Refining a minibinder against UPF0178 protein Clos_2709

The surface that this binder covered on UPF0178 protein Clos_2709, from the Terrabacteria group, was mostly helical, with nonpolar patches of isoleucine, methionine, alanine and leucine interspersed with aspartates. The 67-residue minibinder laid two helices across it. Every structure and outcome below was computed, and none was confirmed by experiment.

Target sequence: MKILVDADGCPVKDIILKIAKKYHIKVVMVKNICHELHDDYAEIITVDQGRDVADITLINHTEKGDIVITQDYGVAAMALAKNAHAIHQNGWAYTDENIDELLMKRHMGQEIRRKHKKYTKIPKRTKEDDLQFERFLIHYLDENILKIRGHQDEI

Starting binder sequence: SLSPDRRRLIFPVLRHYYRLYEEKKRRAGGDSPELRAAFRERAEFFLEYFIPNFAEELLEEFLAEYQ

Predicted complex (target, then binder):
């Protein structure tokens, strides 16, 4: 099991690295050649310009049971199709069920904005969003670590 | 145009969505216009992300080939 990140768009890279080091989980970060990213722990894969190139590279390195961190539902959809896990940077998991709801909500939101000219501002990321992601990832890894170890009784 | 590498990434997602739609049909006791529309909307929305303006054409190509 490893964690894969599109590093160019991820605001929680440091949180991911901190947690992954604690759990001894491999991290793969995919970045554009135009950005500098250095880390002694993560495997860094540099790709040419273009979002499609990074997405292709990230998903090609994704295996069953891996964790993909993304805000992009297209990347999340590809991860789920490979039987990997997909987590949003605001601290929740994509599932086949909630992708249906997300798609429906986006369609309804677009219709409302178009008809009413109402512009819903996208909320800025906050410290609470970072804390939610950190708590969620720790909890998620604790569950998956227990599954890998098999049954373990608490004393 | 759609490269072979992108096709290899995109069609498995469409197969995954089709399998989910098949499961929903089984649970519902049969097909419905609502289930088919939901599958098509999800598939086309995903395709539009990668290949704007060709989503419907690619979906029909997938459906013809998959069946």
């Amino acid at each position: 099991m490893k964690i894969l990140v599109d590093a160019d768009g991820c605001p929680v890279k440091d949180i991911i690295l901190k947690i992954a080091k604690k759990y001894h989980i491999k991290v793969v970060m995919v970045k554009n050649i135009c950005h500098e990213l250095h880390d002694d722990y993560a495997e860094i894969i540099t790709v040419d310009q273009g979002r499609d190139v990074a997405d292709i590279t990230l998903i090609n390195h994704t295996e069953k049971g891996d964790i993909v961190i993304t805000q992009d539902y297209g990347v999340a959809a590809m991860a789920l199709a490979k039987n990997a896990h997909a987590i949003h940077q605001n601290g929740w998991a994509y599932t086949d069920e909630n992708i249906d709801e997300l798609l429906m909500k986006r369609h309804m939101g677009q219709e409302i904005r178009r008809k009413h000219k109402k512009y819903t501002k996208i909320p800025k990321r906050t410290k609470e969003d970072d804390l939610q992601f950190e708590r969620f990832l720790i909890h998620y890894l604790d569950e998956n670590i227990l599954k890998i170890r098999g049954h373990q009784d608490e004393i | 145009s759609l490269s072979p590498d992108r096709r290899r990434l995109i069609f498995p997602v469409l197969r995954h969505y089709y399998r989910l739609y098949e499961e929903k049909k089984r649970r519902a006791g049969g097909d419905s216009p609502e289930l088919r529309a939901a599958f098509r909307e999800r598939a086309e929305f995903f395709l539009e992300y990668f290949i704007p303006n060709f989503a419907e054409e690619l979906l029909e190509e997938f459906l013809a080939e998959y069946q």

Each step altered the baseline, meaning the best design so far. Residues belong to the binder unless described as the target's.

Step 1 combined F to Y at position 46 with F to S at position 50, and binding was expected to decrease. Both phenylalanines had rested against target M78, with F46 also covering target G74 and A77. The variant could not be placed reliably. Hydroxyl groups may have suited this nonpolar patch poorly.

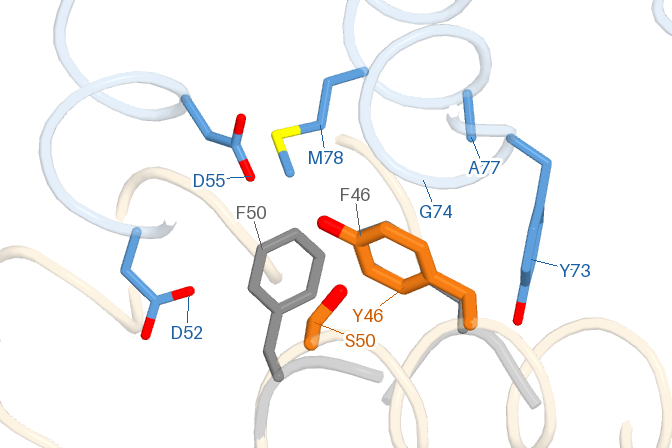
Substitutions F to Y at position 46 and F to S at position 50 near target G74, A77 and M78, with old side chains gray, new ones orange and target residues blue. Only one of the repeated predictions is pictured each time, with dashes for its possible hydrogen bonds; the text counts only contacts that most of the models share.

With L to R at both positions 9 and 20 in step 2, the binder was predicted to grip the target less well. L9 had lain against target I56 and I59, and L20 against target D96. No dependable pose emerged, though a charge beside the isoleucines was plausibly costly.

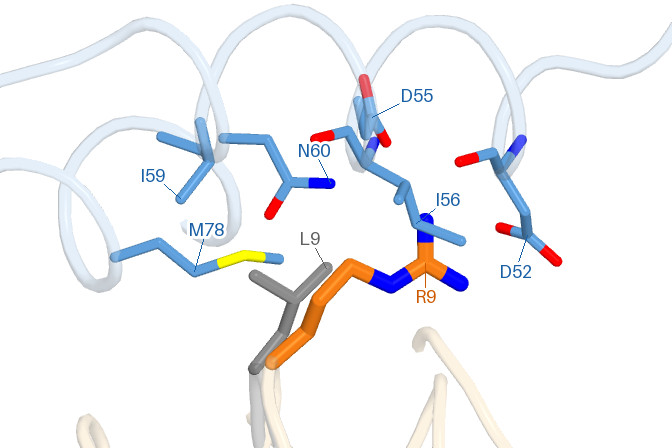
L to R at position 9, near target I56, I59 and N60.

In step 3, with F to L at position 45 and F to R at position 54, the modelled complex seemed more tightly bound. Position 45 gave up a backbone hydrogen bond to target Y73 but extended its packing from target L103 to D100 and M104. Loop position 54 made no lasting contact either way, so a better leucine fit was the likelier, though untested, cause. Both substitutions entered the baseline.

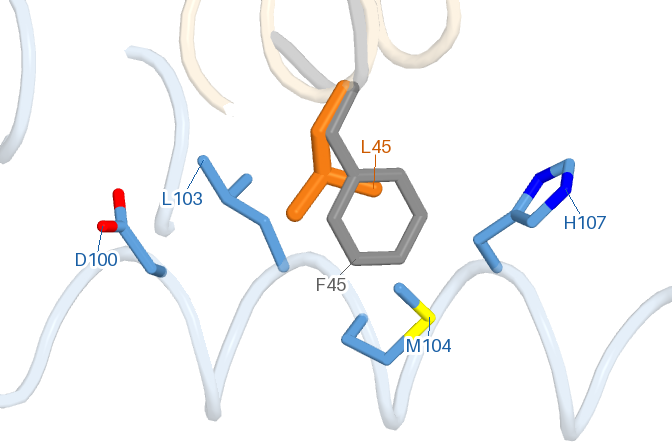
F to L at position 45, near target D100, L103 and M104.

Step 4, Y to E at position 49, was predicted to render the binder far less potent at binding. Y49 had hydrogen-bonded to target D72 and packed against target G74, L103 and R106. The variant's placement was uncertain, but glutamate probably sacrificed the ring's packing while repelling the aspartate.

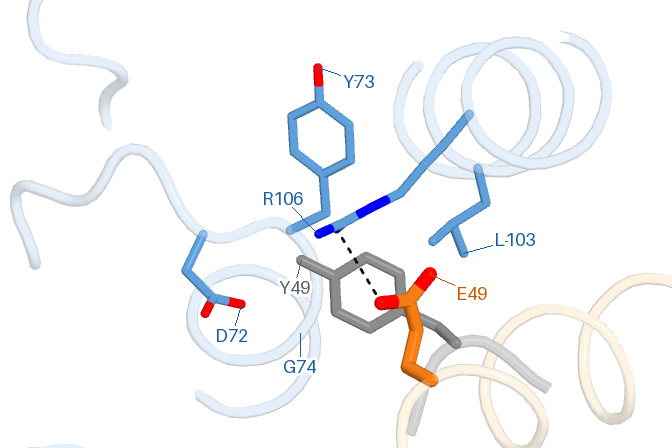
Y to E at position 49, near target D72, L103 and R106.

For step 5, R to D at position 42 and Y to L at position 49, the computed outcome was a large loss of engagement. R42 had formed a salt bridge with target D100 and a hydrogen bond to the backbone of target D96. Charge reversal and removal of the tyrosine could each have hurt, but there was no trustworthy pose to inspect.

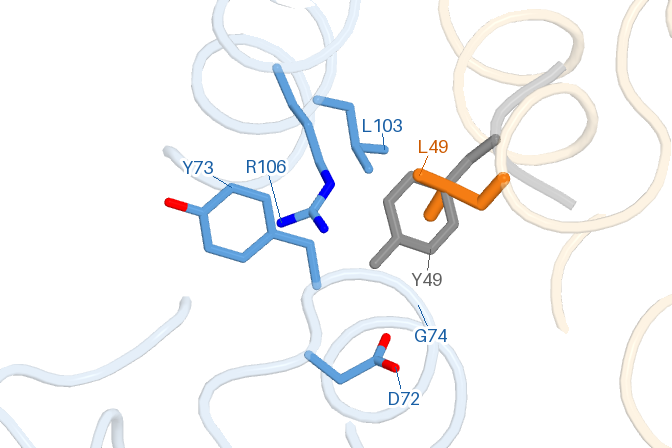
Y to L at position 49, near target D72, Y73 and G74.

After L to R at position 20 alone in step 6, binding was expected to fall sharply. Arginine touched target D96 as leucine had, without forming a salt bridge, while H16 lost its packing there. These small shifts did not fully explain the drop.

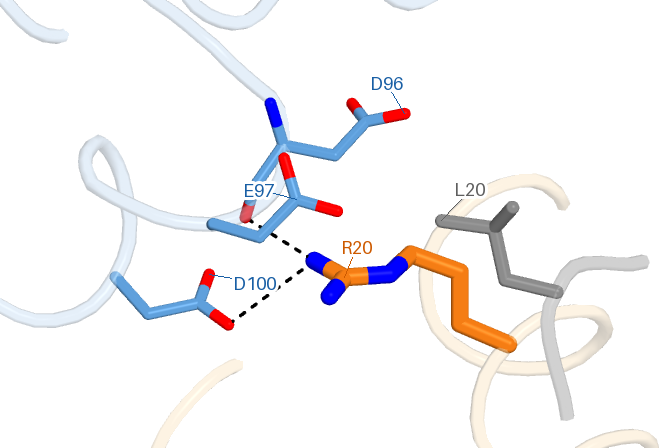
L to R at position 20, near target D96, E97 and D100.

With P to E at position 12 and E to A at position 48 in step 7, the predicted grip improved. Neither position did more than graze the target. Elsewhere, R8 gained a hydrogen bond to target N60, R6 no longer sat near the like charge of target R51, and F46 left target M78. Removing a proline may have relaxed the first helix, although this was not tested alone. Both substitutions were kept.

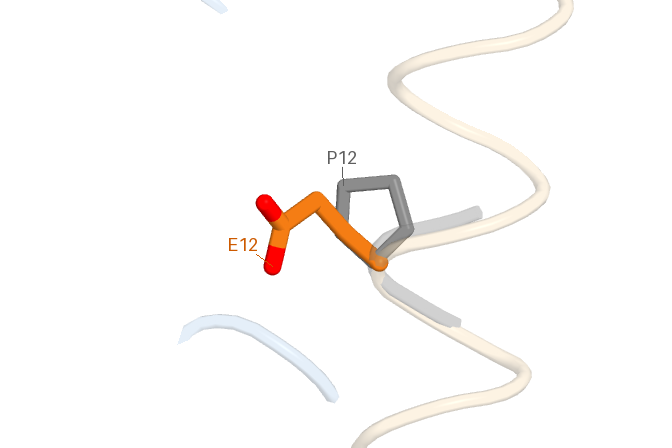
P to E at position 12, with no target residue close enough to show.

In step 8, with R to K at position 8 and L to K at position 9, the modelled complex seemed much more loosely bound. K8 lost the hydrogen bond to target N60 and K9 picked one up, but positions 5 and 9 both lost contact with target I56. The new bond probably could not repay placing a charge against target I59 and M78.

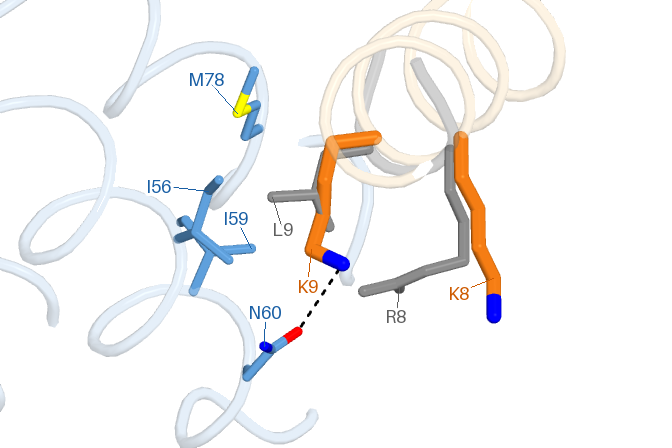
R to K at position 8 and L to K at position 9, near target I56, I59 and N60.

Step 9, R to L at position 6, was predicted to make the binder more potent at binding. Leucine surrendered a salt bridge with target D52 but still packed there and also reached target I56, while the F50 backbone gained a hydrogen bond to target R51. Covering nonpolar surface apparently outweighed the ion pair, as can happen where water competes for charges. L6 joined the baseline.

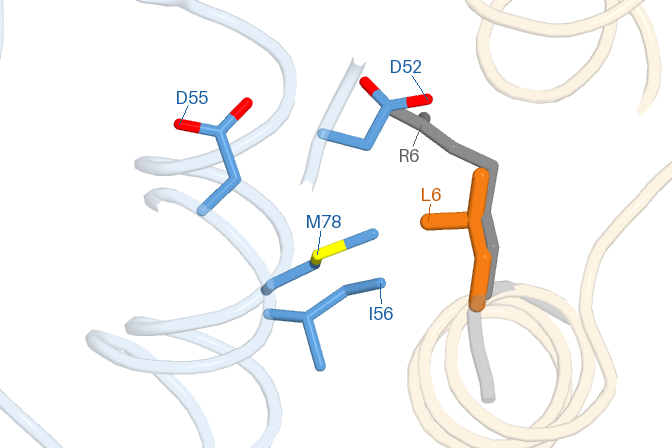
R to L at position 6, near target D52 and I56.

For step 10, L to A at position 45 and Y to A at position 49, the computed result was a loss of engagement. A45 still reached target L103 and M104, whereas A49 kept none of the tyrosine's contacts, suggesting that the missing ring mattered more. Added packing by V13 and F46 did not compensate.

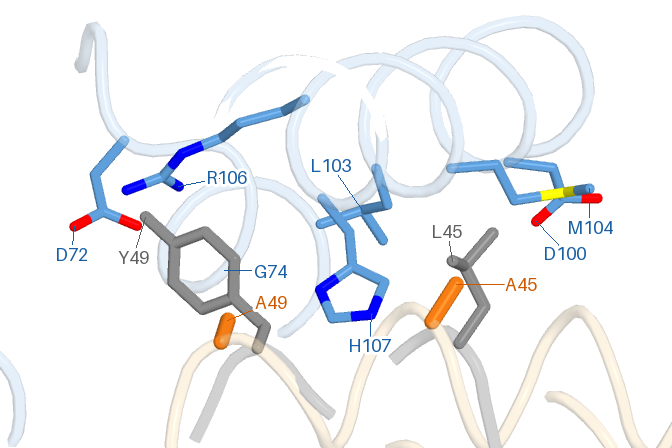
L to A at position 45 and Y to A at position 49, near target D72, L103 and M104.

After D to E at position 5 in step 11, binding was expected to stay about level. Either acid leaned on target I56, so the extra methylene seemed to add little. The baseline was unchanged.

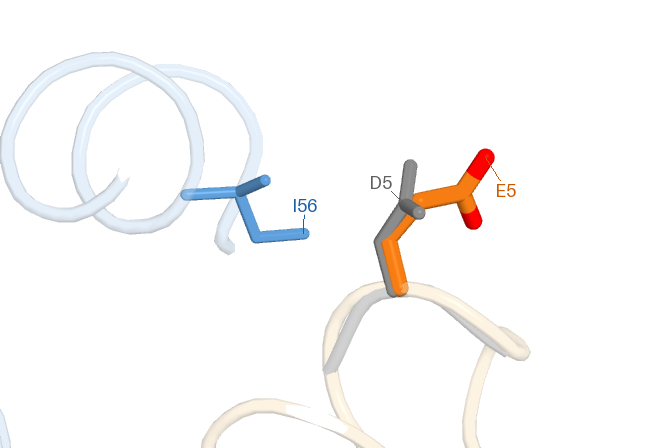
D to E at position 5, beside target I56.

With D to E at position 5, E to M at position 41 and F to V at position 50 in step 12, the binder was predicted to grip better. E5 stayed on target I56, M41 brushed target M104, and V50 only skimmed target G74, giving up target M78 and R51. V13 gained target A77, while L45 left target D100 and Y49 lost its hydrogen bond to target D72. These contacts did not readily explain the gain. All three substitutions were carried forward.

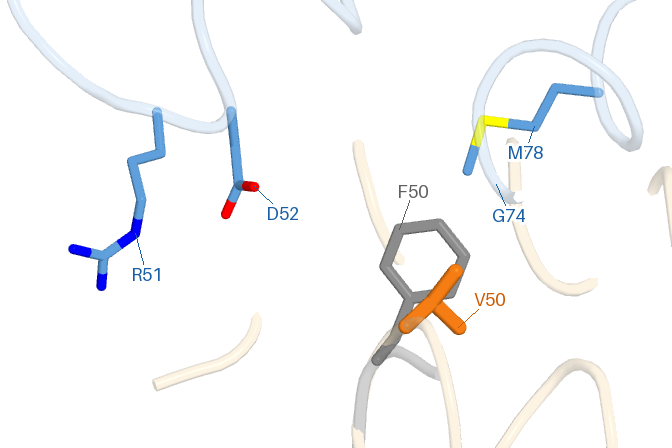
F to V at position 50, near target R51, G74 and M78.

In step 13, with L to Y at position 9, the modelled complex seemed looser. Tyrosine retained target I59 and M78 and hydrogen-bonded to target N60, while R8 lost its own bond there. Like lysine earlier, it let go of target I56, suggesting that this site preferred leucine's compact, nonpolar shape.

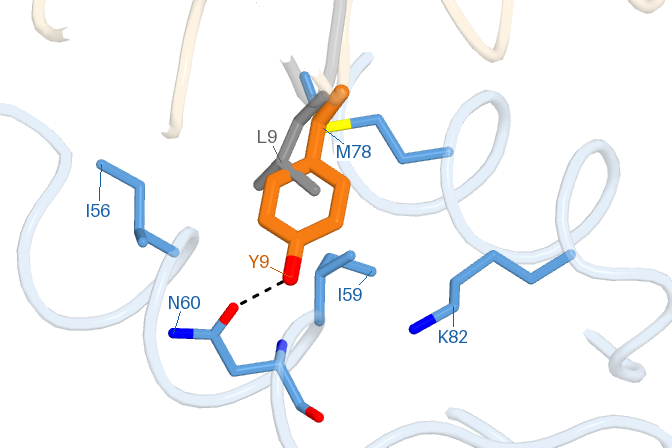
L to Y at position 9, near target I56, I59, N60 and M78.

Step 14, R to N at position 8, was predicted to leave binding about equally potent, and was not kept. The hydrogen bond to target N60 vanished at little apparent cost, which pointed to K9 as the likelier problem in step 8.

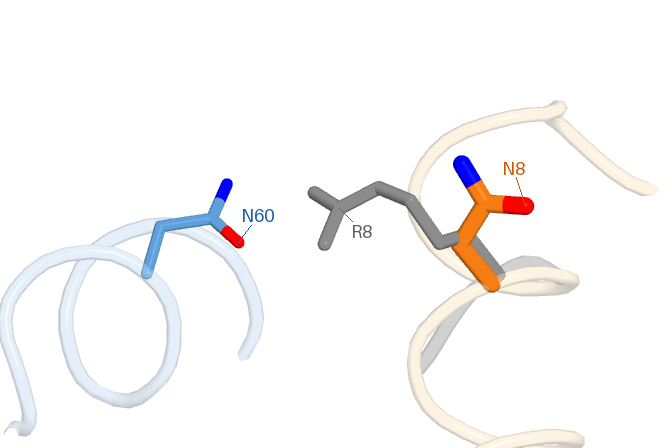
R to N at position 8, near target N60.

For step 15, H to R at position 16, Y to A at position 49 and V to Y at position 50, the computed outcome was weaker engagement. R16 replaced histidine's hydrogen bond to target D96 with a salt bridge and added hydrogen bonds to target N83 and the target L80 backbone. Y50 covered target G74 and M78. However, A49 scarcely reached the target, and losing the tyrosine's broad packing probably outweighed those gains.

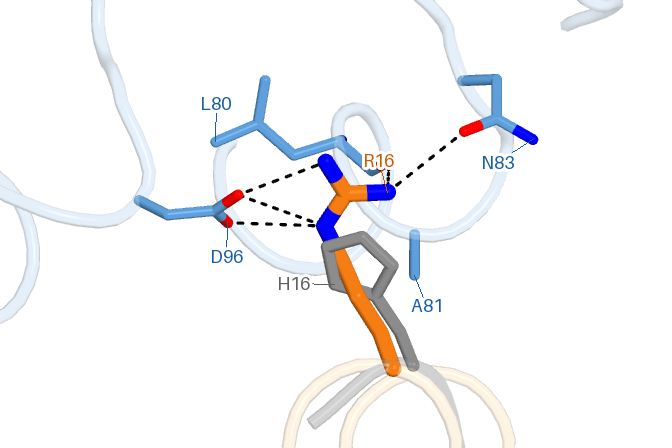
H to R at position 16, near target L80, A81, N83 and D96.

After L to Q at position 6 and F to R at position 11 in step 16, binding was expected to decrease greatly. Q6 kept contact with target I56 and traded packing on target D52 for a hydrogen bond. Position 11 had no stable contact before or after, so the contacts left the size of the loss unexplained.

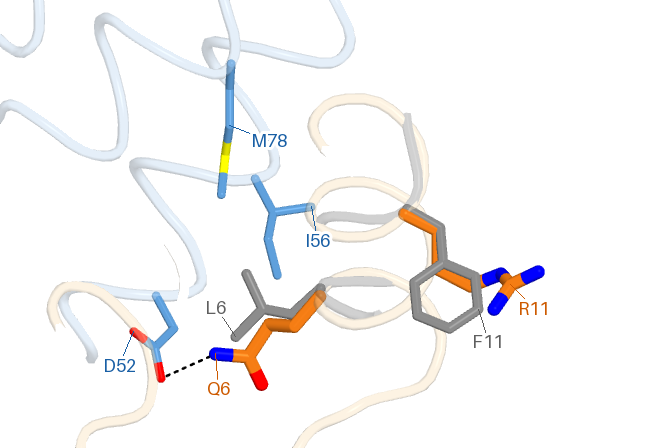
L to Q at position 6 and F to R at position 11, with target D52, I56 and M78.

The best design overall came from step 12. It had a confidently modelled interface and was predicted to bind far better than the start, carrying E5, L6, E12, M41, L45, A48, V50 and R54.

Final binder sequence: SLSPELRRLIFEVLRHYYRLYEEKKRRAGGDSPELRAAFRMRAELFLAYVIPNRAEELLEEFLAEYQ

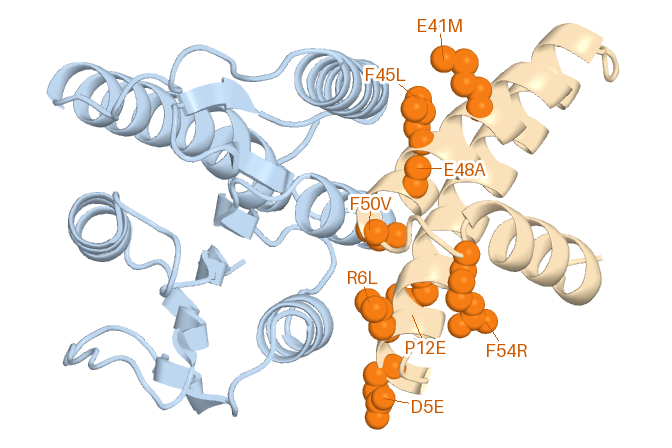
The final complex, with the target pale blue, the binder pale orange and side chains that differ from the start as orange spheres.

On the first helix, the predictions favored aliphatic side chains: L6 and L9 around target I56, I59 and M78, with V13 over target A77 and A81. Near the target's acidic D96 and D100, they favored keeping H16, L20 and the positive R42. On the second helix, the best design set L45 against target L103 and M104, F46 against target A77, and the aromatic Y49 across target D72, Y73, G74, L103 and R106. Every variant lacking that tyrosine fared worse.

The predictions argued against charged or bulky residues at position 9, arginine at position 20 and acid at position 49. Acid at position 42 and more polar residues at positions 6 and 46 also looked unfavorable, though mostly in combined substitutions. Overall, they favored preserving well-fitted packing over trading it for extra hydrogen bonds or salt bridges.